Researcher: This site on the toxin YoeB, from the Parcubacteria group, mixes exposed hydrophobic side chains with loops rich in lysine and glutamate. A binder has to cover the greasy surface without stripping water from charges it cannot pair. Ours is a nanobody, and numbering is sequential along each chain.

Target: MLIIYPSKKFEKSYKQLPKQIKIKAKQKDLIFRENPFDSRLKTHKLKGELKECYAYSVDYSYRVLFHFINRKTVLYLDIGTHRIYQ

Starting binder: QVQLQESGGGLVQAGGSLRLSCAAAGRTFSSYAMGWFRQAPGKEREFVGTMLWALNETYYADSVKGRFIISRDNAKNTVYLQMNSLKPEDTAVYYCAATKPRDGPGYPEVYWGQGTQVTVSS

Here is the predicted structure of the unmutated complex.
């Protein structure tokens, strides 16, 4: 099971989420902790300035931006719509 | 492949400072995120801090925030951990790690150094 460290940015963004998205995010977070590459997450590596990072889907619109510190430890960087890639 | 060599550990009194180095050989490590971990006897290895090259950002565990500073020297392919206001609970073997996300599916590539001992006396 993964160890997760939330950044300050992630915490701030999470607090601003709609209630229904918070519920979905908690559900996806549990799946992520068990297997970050579970097909339901659609986890993928990013490019450009975010090339050290990955993202997974909370739903059609919302994503979690994260970085693997190692294979067991993850830094959550941000959560939001695809604008967090910009 | 990257080879990592930590140095700079030792014995220091509480309240003191120490600077660890992690030198990378074999590749320019600008494509790797660099992290520091530590492991005390009988405990799990724990995260200390990481530096993301492309974002030029650093992140720290709460237990060391404000006391430890990660920096880099690109010309020397070296990452540093400046440890200030050291406490006996900082006593551990300190490891550096280099992490590179893969282009394909799956976990990133991760490379570890051999570790360097830091002992903080009361």
């Amino acid at each position: 099971m993964l160890i997760i460290y939330p950044s300050k940015k992630f915490e701030k963004s999470y607090k601003q989420l709609p209630k229904q998205i918070k519920i979905k995010a908690k559900q996806k977070d549990l799946i992520f902790r068990e297997n970050p590459f579970d097909s339901r997450l659609k986890t993928h590596k990013l490019k450009g300035e975010l090339k050290e990072c990955y993202a997974y889907s909370v739903d059609y619109s919302y994503r979690v931006l994260f970085h693997f510190i190692n294979r067991k430890t993850v830094l959550y960087l941000d959560i939001g719509t695809h604008r967090i890639y910009q | 492949q990257v080879q990592l060599q930590e140095s700079g550990g030792g014995l220091v009194q509480a309240g003191g400072s120490l600077r660890l180095s992690c030198a990378a050989a074999g590749r320019t490590f600008s494509s790797y995120a660099m992290g520091w971990f530590r492991q005390a006897p009988g405990k799990e290895r724990e995260f200390v801090g990481t530096m993301l090259w492309a974002l030029n950002e650093t992140y720290y565990a709460d237990s060391v925030k404000g006391r430890f500073i990660i920096s880099r020297d690109n010309a020397k392919n070296t990452v540093y951990l400046q440890m200030n206001s050291l406490k006996p609970e900082d006593t551990a073997v300190y490891y550096c790690a280099a992490t590179k996300p893969r282009d394909g599916p799956g976990y990133p590539e991760v490379y570890w150094g051999q570790g360097t001992q830091v002992t903080v006396s009361s």

Modeller: The structures here come from a model, and every effect on binding is predicted from them rather than measured. Each mutant is compared with the reference, the best design so far.

Researcher: The binder's Tyr59, in CDR2, rests against target Ser7, Leu75 and Leu77. Does tyrosine 59 to serine give a stronger binder, a weaker one or no change?

Modeller: No real change is predicted, so tyrosine stays. The binder docks differently, with Ser59 hydrogen-bonding to target Asn70. The new arrangement may offset the lost packing.

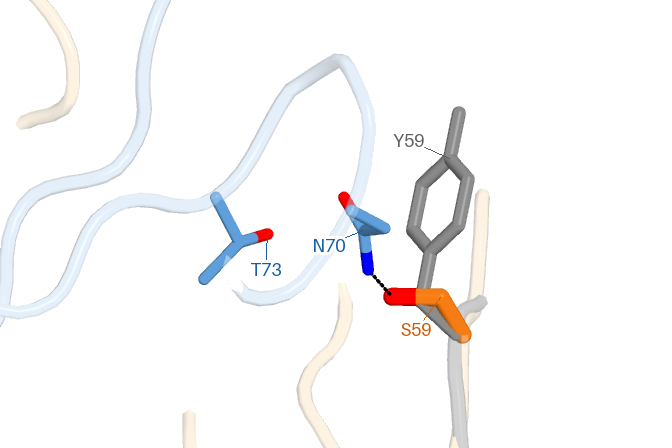
Tyrosine 59 to serine, with the old binder overlaid on the new pose: old side chain gray, new orange, target Asn70 and Thr73 blue. Here and below, any dashes link polar atoms that lie close in one sampled model; the text counts only contacts that most of the models share.

Researcher: Ala54 touches target Lys51 and bonds through its backbone to Glu52, while CDR3's Pro101 meets target Lys45, Glu52 and Tyr54. True or false: alanine 54 to proline with proline 101 to tyrosine changes binding very little.

Modeller: False; predicted binding deteriorates, and no reliable pose emerges. Proline lacks a backbone NH and tyrosine needs more room, so either could be responsible.

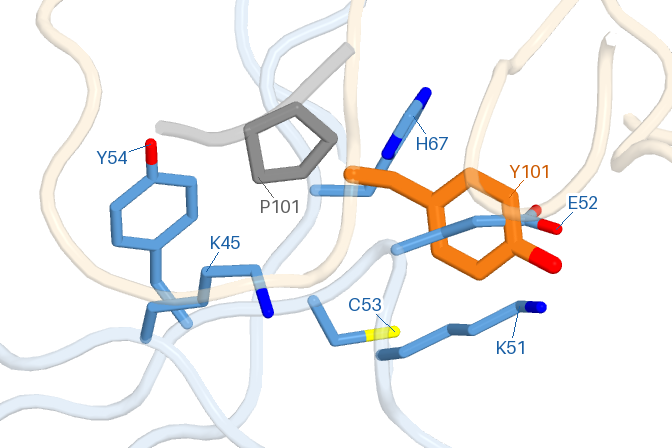
Proline 101 to tyrosine, overlaid on the earlier pose near target Lys45, Glu52 and Tyr54.

Researcher: Ala33, in CDR1, only grazes target Glu52 and His67. Is alanine 33 to serine a downgrade?

Modeller: No, a predicted upgrade, and it becomes the reference. Ser33 hydrogen-bonds to target Glu52, probably satisfying the carboxylate with little added bulk. The binder's Leu55 gains a backbone bond to that same glutamate, and its Thr50 now meets target Ile69.

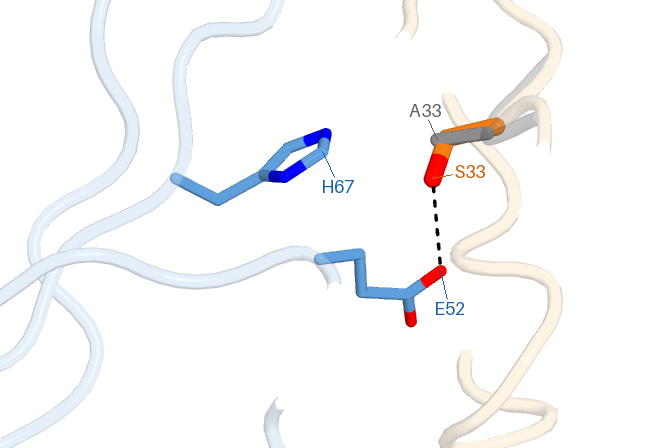
Alanine 33 to serine beside target Glu52 and His67.

Researcher: Neither Asn56 in CDR2 nor Gly104 in CDR3 keeps steady contact with the target. Do asparagine 56 to glycine and glycine 104 to serine tighten binding?

Modeller: No, computed binding is essentially unchanged, and neither is kept. Both positions still lack a steady partner, which may be why.

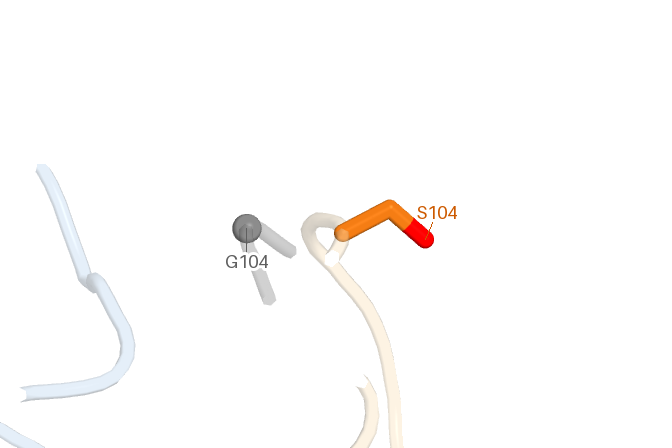
Glycine 104 to serine, with the old binder overlaid on the new pose and no target residue nearby.

Researcher: Pro101 lies against target Lys45, Glu52 and Tyr54. Does proline 101 to aspartate lose or gain affinity?

Modeller: It loses a great deal of predicted affinity and finds no convincing pose. A carboxylate may repel target Glu52, and the loop gives up proline's rigidity.

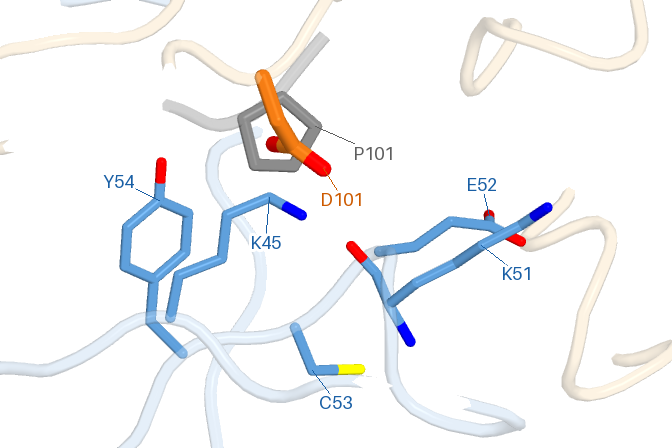
Proline 101 to aspartate among target Lys45, Glu52 and Tyr54.

Researcher: In CDR3, Asp103, originally salt-bridged to target Lys45, now only brushes it, and Pro105 hardly reaches target Phe37. Do aspartate 103 to glycine and proline 105 to serine make association less stable?

Modeller: No, the modelled association becomes more stable, and both join the reference. Ser105 settles against target Phe37, while Gly103 still just brushes Lys45. A freer loop may fit better, though neither substitution can be credited alone.

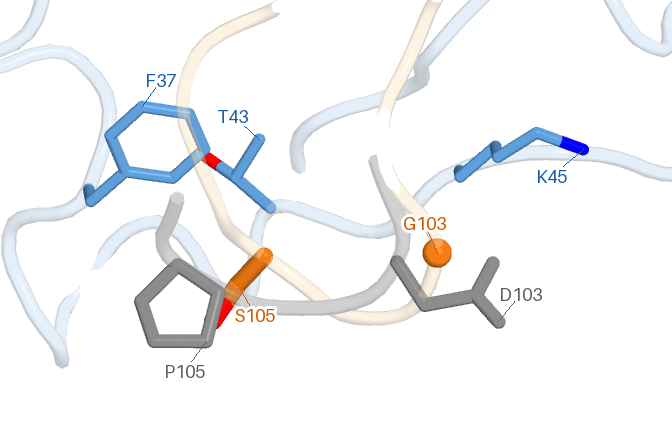
Proline 105 to serine and aspartate 103 to glycine near target Phe37, Thr43 and Lys45.

Researcher: Tyr59 still covers target Ser7, Leu75 and Leu77. Classify tyrosine 59 to arginine: stronger, weaker or unchanged.

Modeller: Much weaker, by prediction. Arg59 keeps only Leu75, and the binder's Leu52, Ala54 and Leu55 lose contacts with target Lys51 and Glu52. A flexible, charged side chain probably suits the leucines poorly.

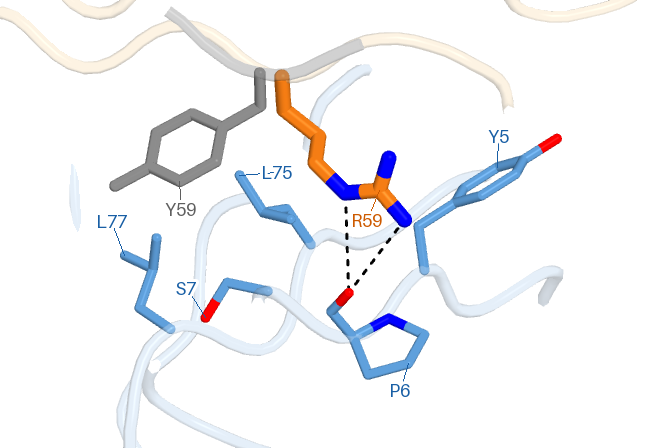
Tyrosine 59 to arginine facing target Ser7, Leu75 and Leu77.

Researcher: Tyr59 has those same partners, and CDR3's Pro108 leans on target Phe68. True or false: tyrosine 59 to isoleucine with proline 108 to phenylalanine makes little difference.

Modeller: False; computed binding deteriorates sharply. With no dependable pose, contacts cannot show whether the missing aromatic ring or the bulkier loop is responsible.

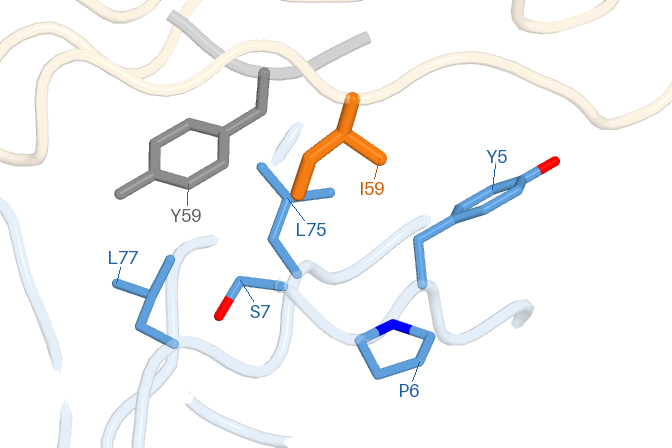
Tyrosine 59 to isoleucine near target Ser7, Leu75 and Leu77.

Researcher: In CDR3, Gly106 makes a backbone hydrogen bond to target Tyr54. Is glycine 106 to tryptophan, with tyrosine 59 to methionine over the leucine patch, a downgrade?

Modeller: Yes, a large predicted downgrade. Trp106 keeps the bond and reaches target Phe37, and CDR3 gains backbone bonds to target Lys45. But Met59 misses Leu77, CDR2 loses contacts with Lys51 and Glu52, and the binder's own Phe37 leaves target Asn70. The losses apparently dominate.

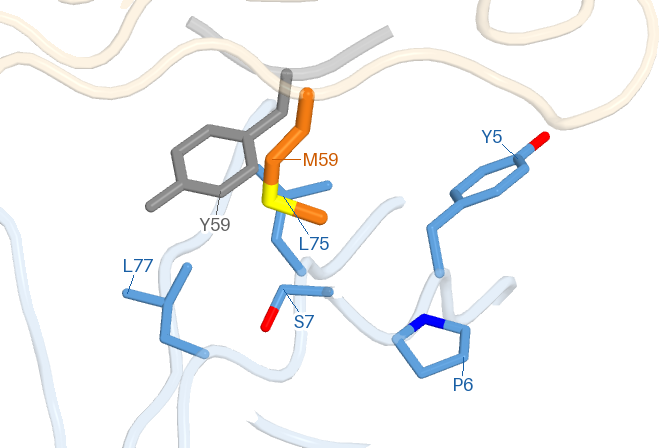
Tyrosine 59 to methionine beside target Ser7, Leu75 and Leu77.

Researcher: Tyr59 spans the target's Ser7 and both leucines, and Ser105 touches its Phe37. Do tyrosine 59 to leucine and serine 105 to threonine give tighter binding?

Modeller: No; binding is expected to be far weaker. Thr105 holds its contact, but Leu59 reaches only Leu75, and CDR2 loosens around target Lys51 and Glu52. Hydrophobicity may not replace tyrosine's shape, although threonine could contribute too.

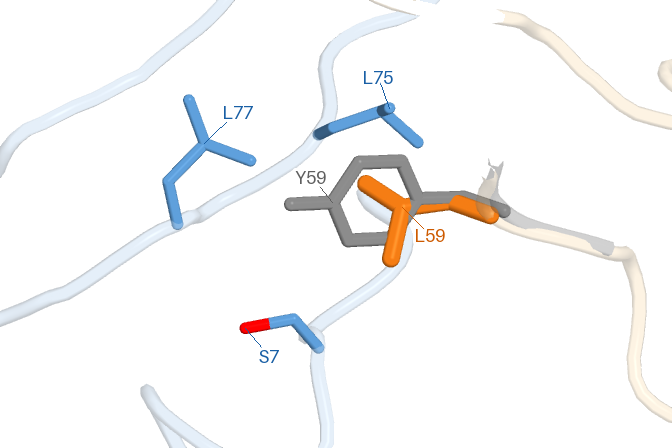
Tyrosine 59 to leucine with target Ser7, Leu75 and Leu77.

Researcher: Leu55 touches target Leu50 and bonds through its backbone to Glu52. Does leucine 55 to proline, with tyrosine 59 to tryptophan over the leucine patch, lose or gain affinity?

Modeller: Predicted affinity falls steeply. Trp59 keeps all three of tyrosine's partners and Pro55 keeps Leu50, but the backbone bond disappears. The binder's Leu52 also leaves target Glu52, and its Trp112 leaves Asn70. Proline's missing NH is a plausible cause, but so is tryptophan's bulk.

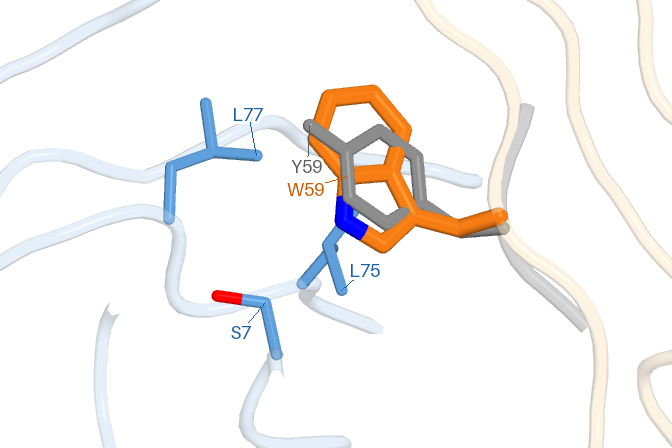
Tyrosine 59 to tryptophan facing target Ser7, Leu75 and Leu77.

Researcher: Ser105, Gly106 and Pro108 engage target Phe37, Tyr54 and Phe68, respectively. Do serine 105 to tryptophan, glycine 106 to asparagine and proline 108 to aspartate destabilize the association?

Modeller: Yes, the modelled association is far less stable, with no trustworthy pose. Extra bulk, or a charge beside an aromatic ring, could unseat CDR3.

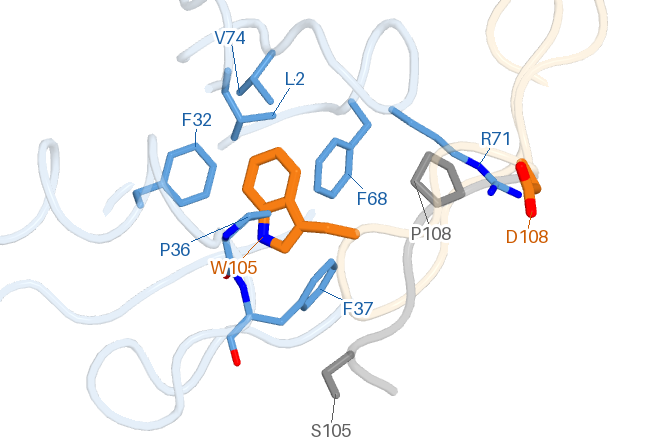
Serine 105 to tryptophan and proline 108 to aspartate, overlaid on the earlier pose near target Phe37, Phe68 and Arg71.

Researcher: CDR2's Trp53 lies against target Glu52 and makes a backbone bond to it. Gly104 now bonds backbone to backbone with target Lys45, and Glu109 in CDR3 has no steady partner. Classify tryptophan 53 to glutamine, glycine 104 to serine and glutamate 109 to aspartate together: stronger, weaker or unchanged.

Modeller: About unchanged in the prediction, so none is kept. Gln53 retains the backbone bond, Ser104 grazes target His44 and Lys45, and Asp109 grazes Arg71. Some other contacts with target Glu52 and Tyr54 vanish, yet the tryptophan ring seems dispensable.

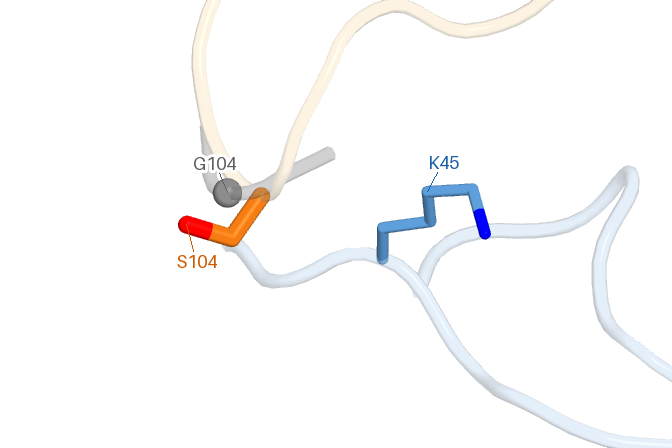
Glycine 104 to serine beside target Lys45.

Researcher: Leu52 contacts target Glu52 and His67, Leu55 contacts Leu50 and Glu52, and Pro101 contacts Lys45, Glu52 and Tyr54. True or false: leucine 52 to threonine, leucine 55 to tyrosine and proline 101 to valine change binding very little.

Modeller: False; predicted binding deteriorates badly, and the docking becomes uncertain. Reshaping three side chains around target Glu52 probably spoils the fit.

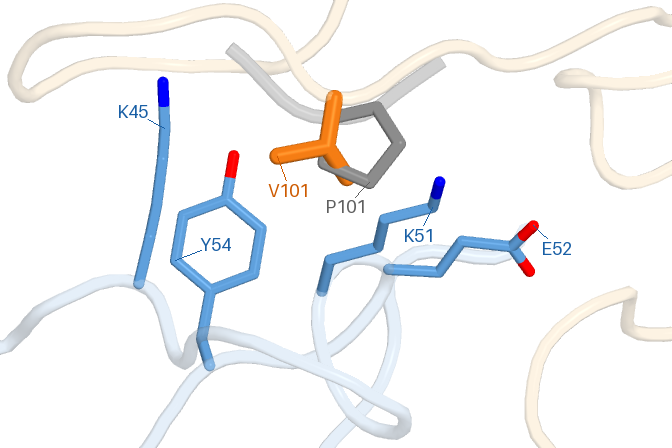
Proline 101 to valine among target Lys45, Glu52 and Tyr54.

Researcher: Trp53, Gly104 and Gly106 make backbone bonds to target Glu52, Lys45 and Tyr54, respectively. Are tryptophan 53 to glutamine, glycine 104 to serine and glycine 106 to serine together a downgrade?

Modeller: No, a computed upgrade, and all three enter the reference. Gln53 and Ser106 keep their backbone bonds, while Ser104 nestles against target His44 and hydrogen-bonds to the Lys45 backbone. The binder's Arg102 loses its bond to Tyr54, and its Ser105 eases off target Phe37. The first two substitutions were neutral alongside Asp109, so Ser106 may help position Ser104, or keeping Glu109 may matter.

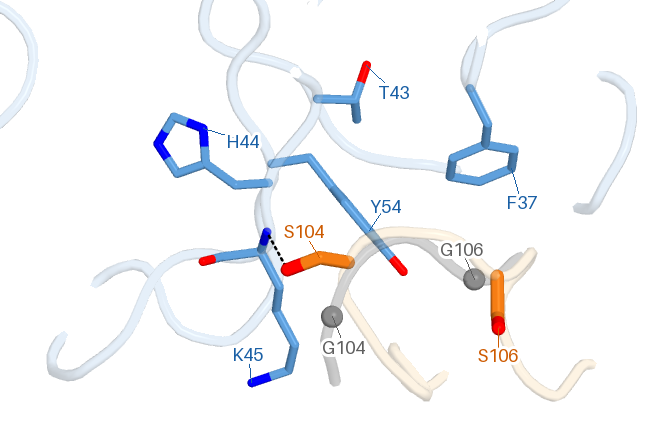
Glycine 104 to serine and glycine 106 to serine near target His44, Lys45 and Tyr54.

Researcher: Leu55 rests on target Leu50, and Ser105 now skims target Phe37. Do leucine 55 to glutamine and serine 105 to arginine tighten binding?

Modeller: No; predicted binding is much weaker. Both contacts persist, but the pose shifts, parting Ala54 from target Lys51 and Ser104 from His44 and Lys45. A polar group against leucine, or arginine's bulk, might drive the shift.

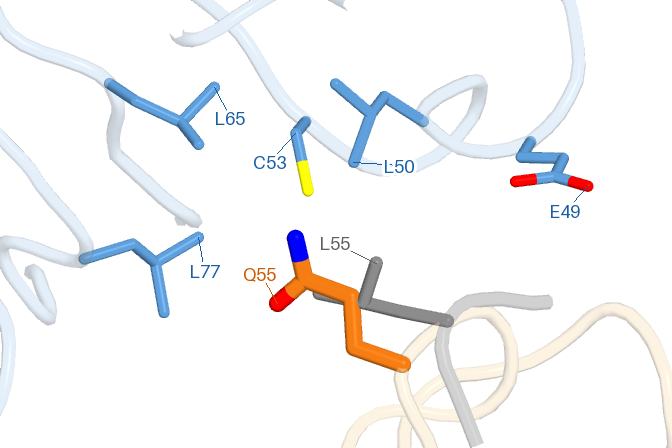
Leucine 55 to glutamine near target Glu49, Leu50 and Leu77.

Researcher: Pro101 meets target Lys45, Glu52 and Tyr54, Ser105 skims target Phe37, and Ser106 bonds to Tyr54. Do proline 101 to lysine, serine 105 to valine and serine 106 to methionine lose or gain affinity?

Modeller: Computed affinity drops greatly. Lys101 adds bonds to the target backbone at Leu46, Lys51 and Cys53, Val105 bonds to Lys45, and Met106 adds packing. However, Ser104 loses its hold on His44 and Lys45. The new contacts may not repay that loss and the loss of proline's rigidity.

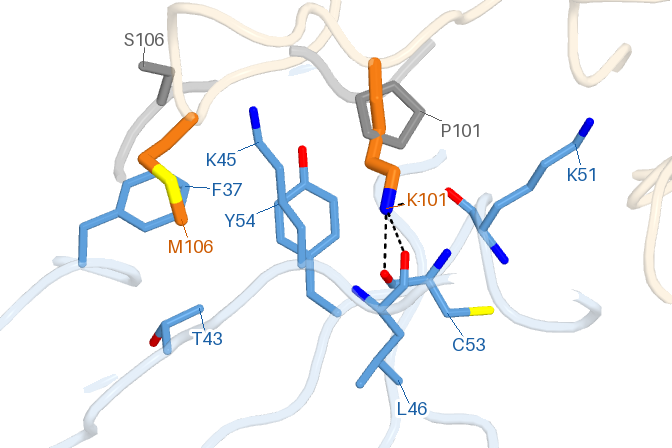
Proline 101 to lysine and serine 106 to methionine among target Phe37, Lys45, Lys51 and Tyr54.

Researcher: Asn56 still has no steady target partner. Does asparagine 56 to glycine alone make association less stable?

Modeller: Yes, the modelled association is less stable. Gly56 has no steady partner either, but the binder's Leu52 leaves target Glu52. Glycine may loosen CDR2, though the earlier neutral pairing suggests that any cost depends on the surrounding sequence.

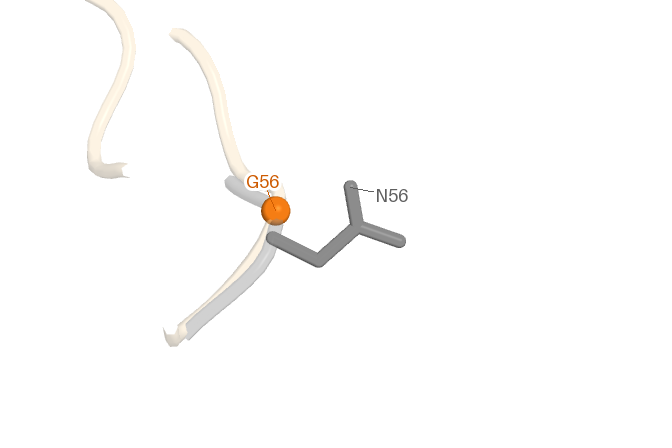
Asparagine 56 to glycine, with no target residue close enough to draw.

Researcher: Gln53 bonds through its backbone to target Glu52. Is glutamine 53 to arginine stronger, weaker or unchanged?

Modeller: Weaker, by prediction, so glutamine stays. Arg53 keeps the backbone bond but forms no salt bridge with the glutamate. The contacts do not explain the decline.

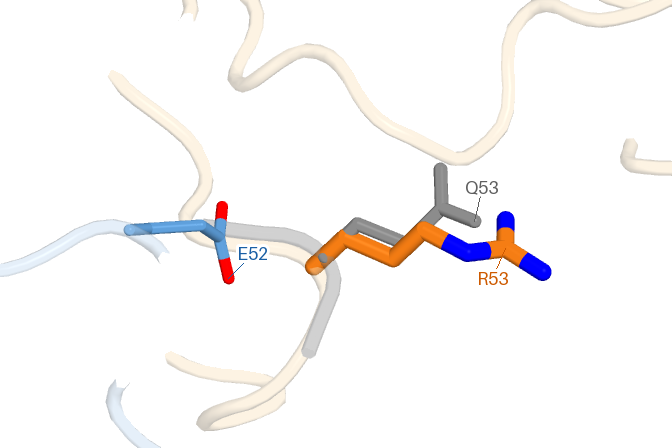
Glutamine 53 to arginine beside target Glu52.

Researcher: Which design is best overall?

Modeller: The one carrying Ser33, Gln53, Gly103, Ser104, Ser105 and Ser106. It is predicted to bind far better than the start, with moderate confidence in its interface.

Final binder: QVQLQESGGGLVQAGGSLRLSCAAAGRTFSSYSMGWFRQAPGKEREFVGTMLQALNETYYADSVKGRFIISRDNAKNTVYLQMNSLKPEDTAVYYCAATKPRGSSSYPEVYWGQGTQVTVSS

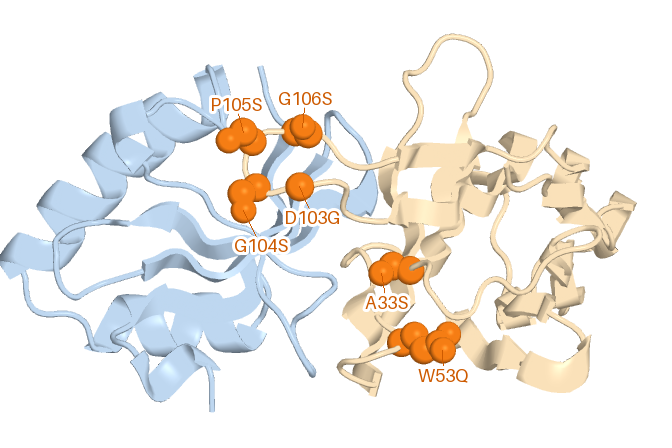
The final complex, target pale blue and binder pale orange, with side chains that differ from the start as orange spheres.

Researcher: What does this target want from a binder?

Modeller: The predictions favor surrounding target Glu52 with hydrogen bonds, from a small hydroxyl at binder position 33 and from the CDR2 backbone, with Leu52 and Leu55 packed alongside. In CDR3 they favor proline at 101 and small residues from 103 to 106, near target His44, Lys45 and Tyr54.

On the hydrophobic surface, they favor Tyr59 across target Leu75 and Leu77; serine matches it only in a different pose. The binder's Tyr107 and Pro108 cover target Phe68, and its framework Phe37 and Phe47 cover Ile69, though no mutant tests those three aromatic residues.

They disfavor aspartate at 101, arginine at 53 or 59, and glycine at 56 in the final design. New prolines in CDR2 and bulky residues at 105 or 106 also look unfavorable, though that evidence comes only from combined substitutions.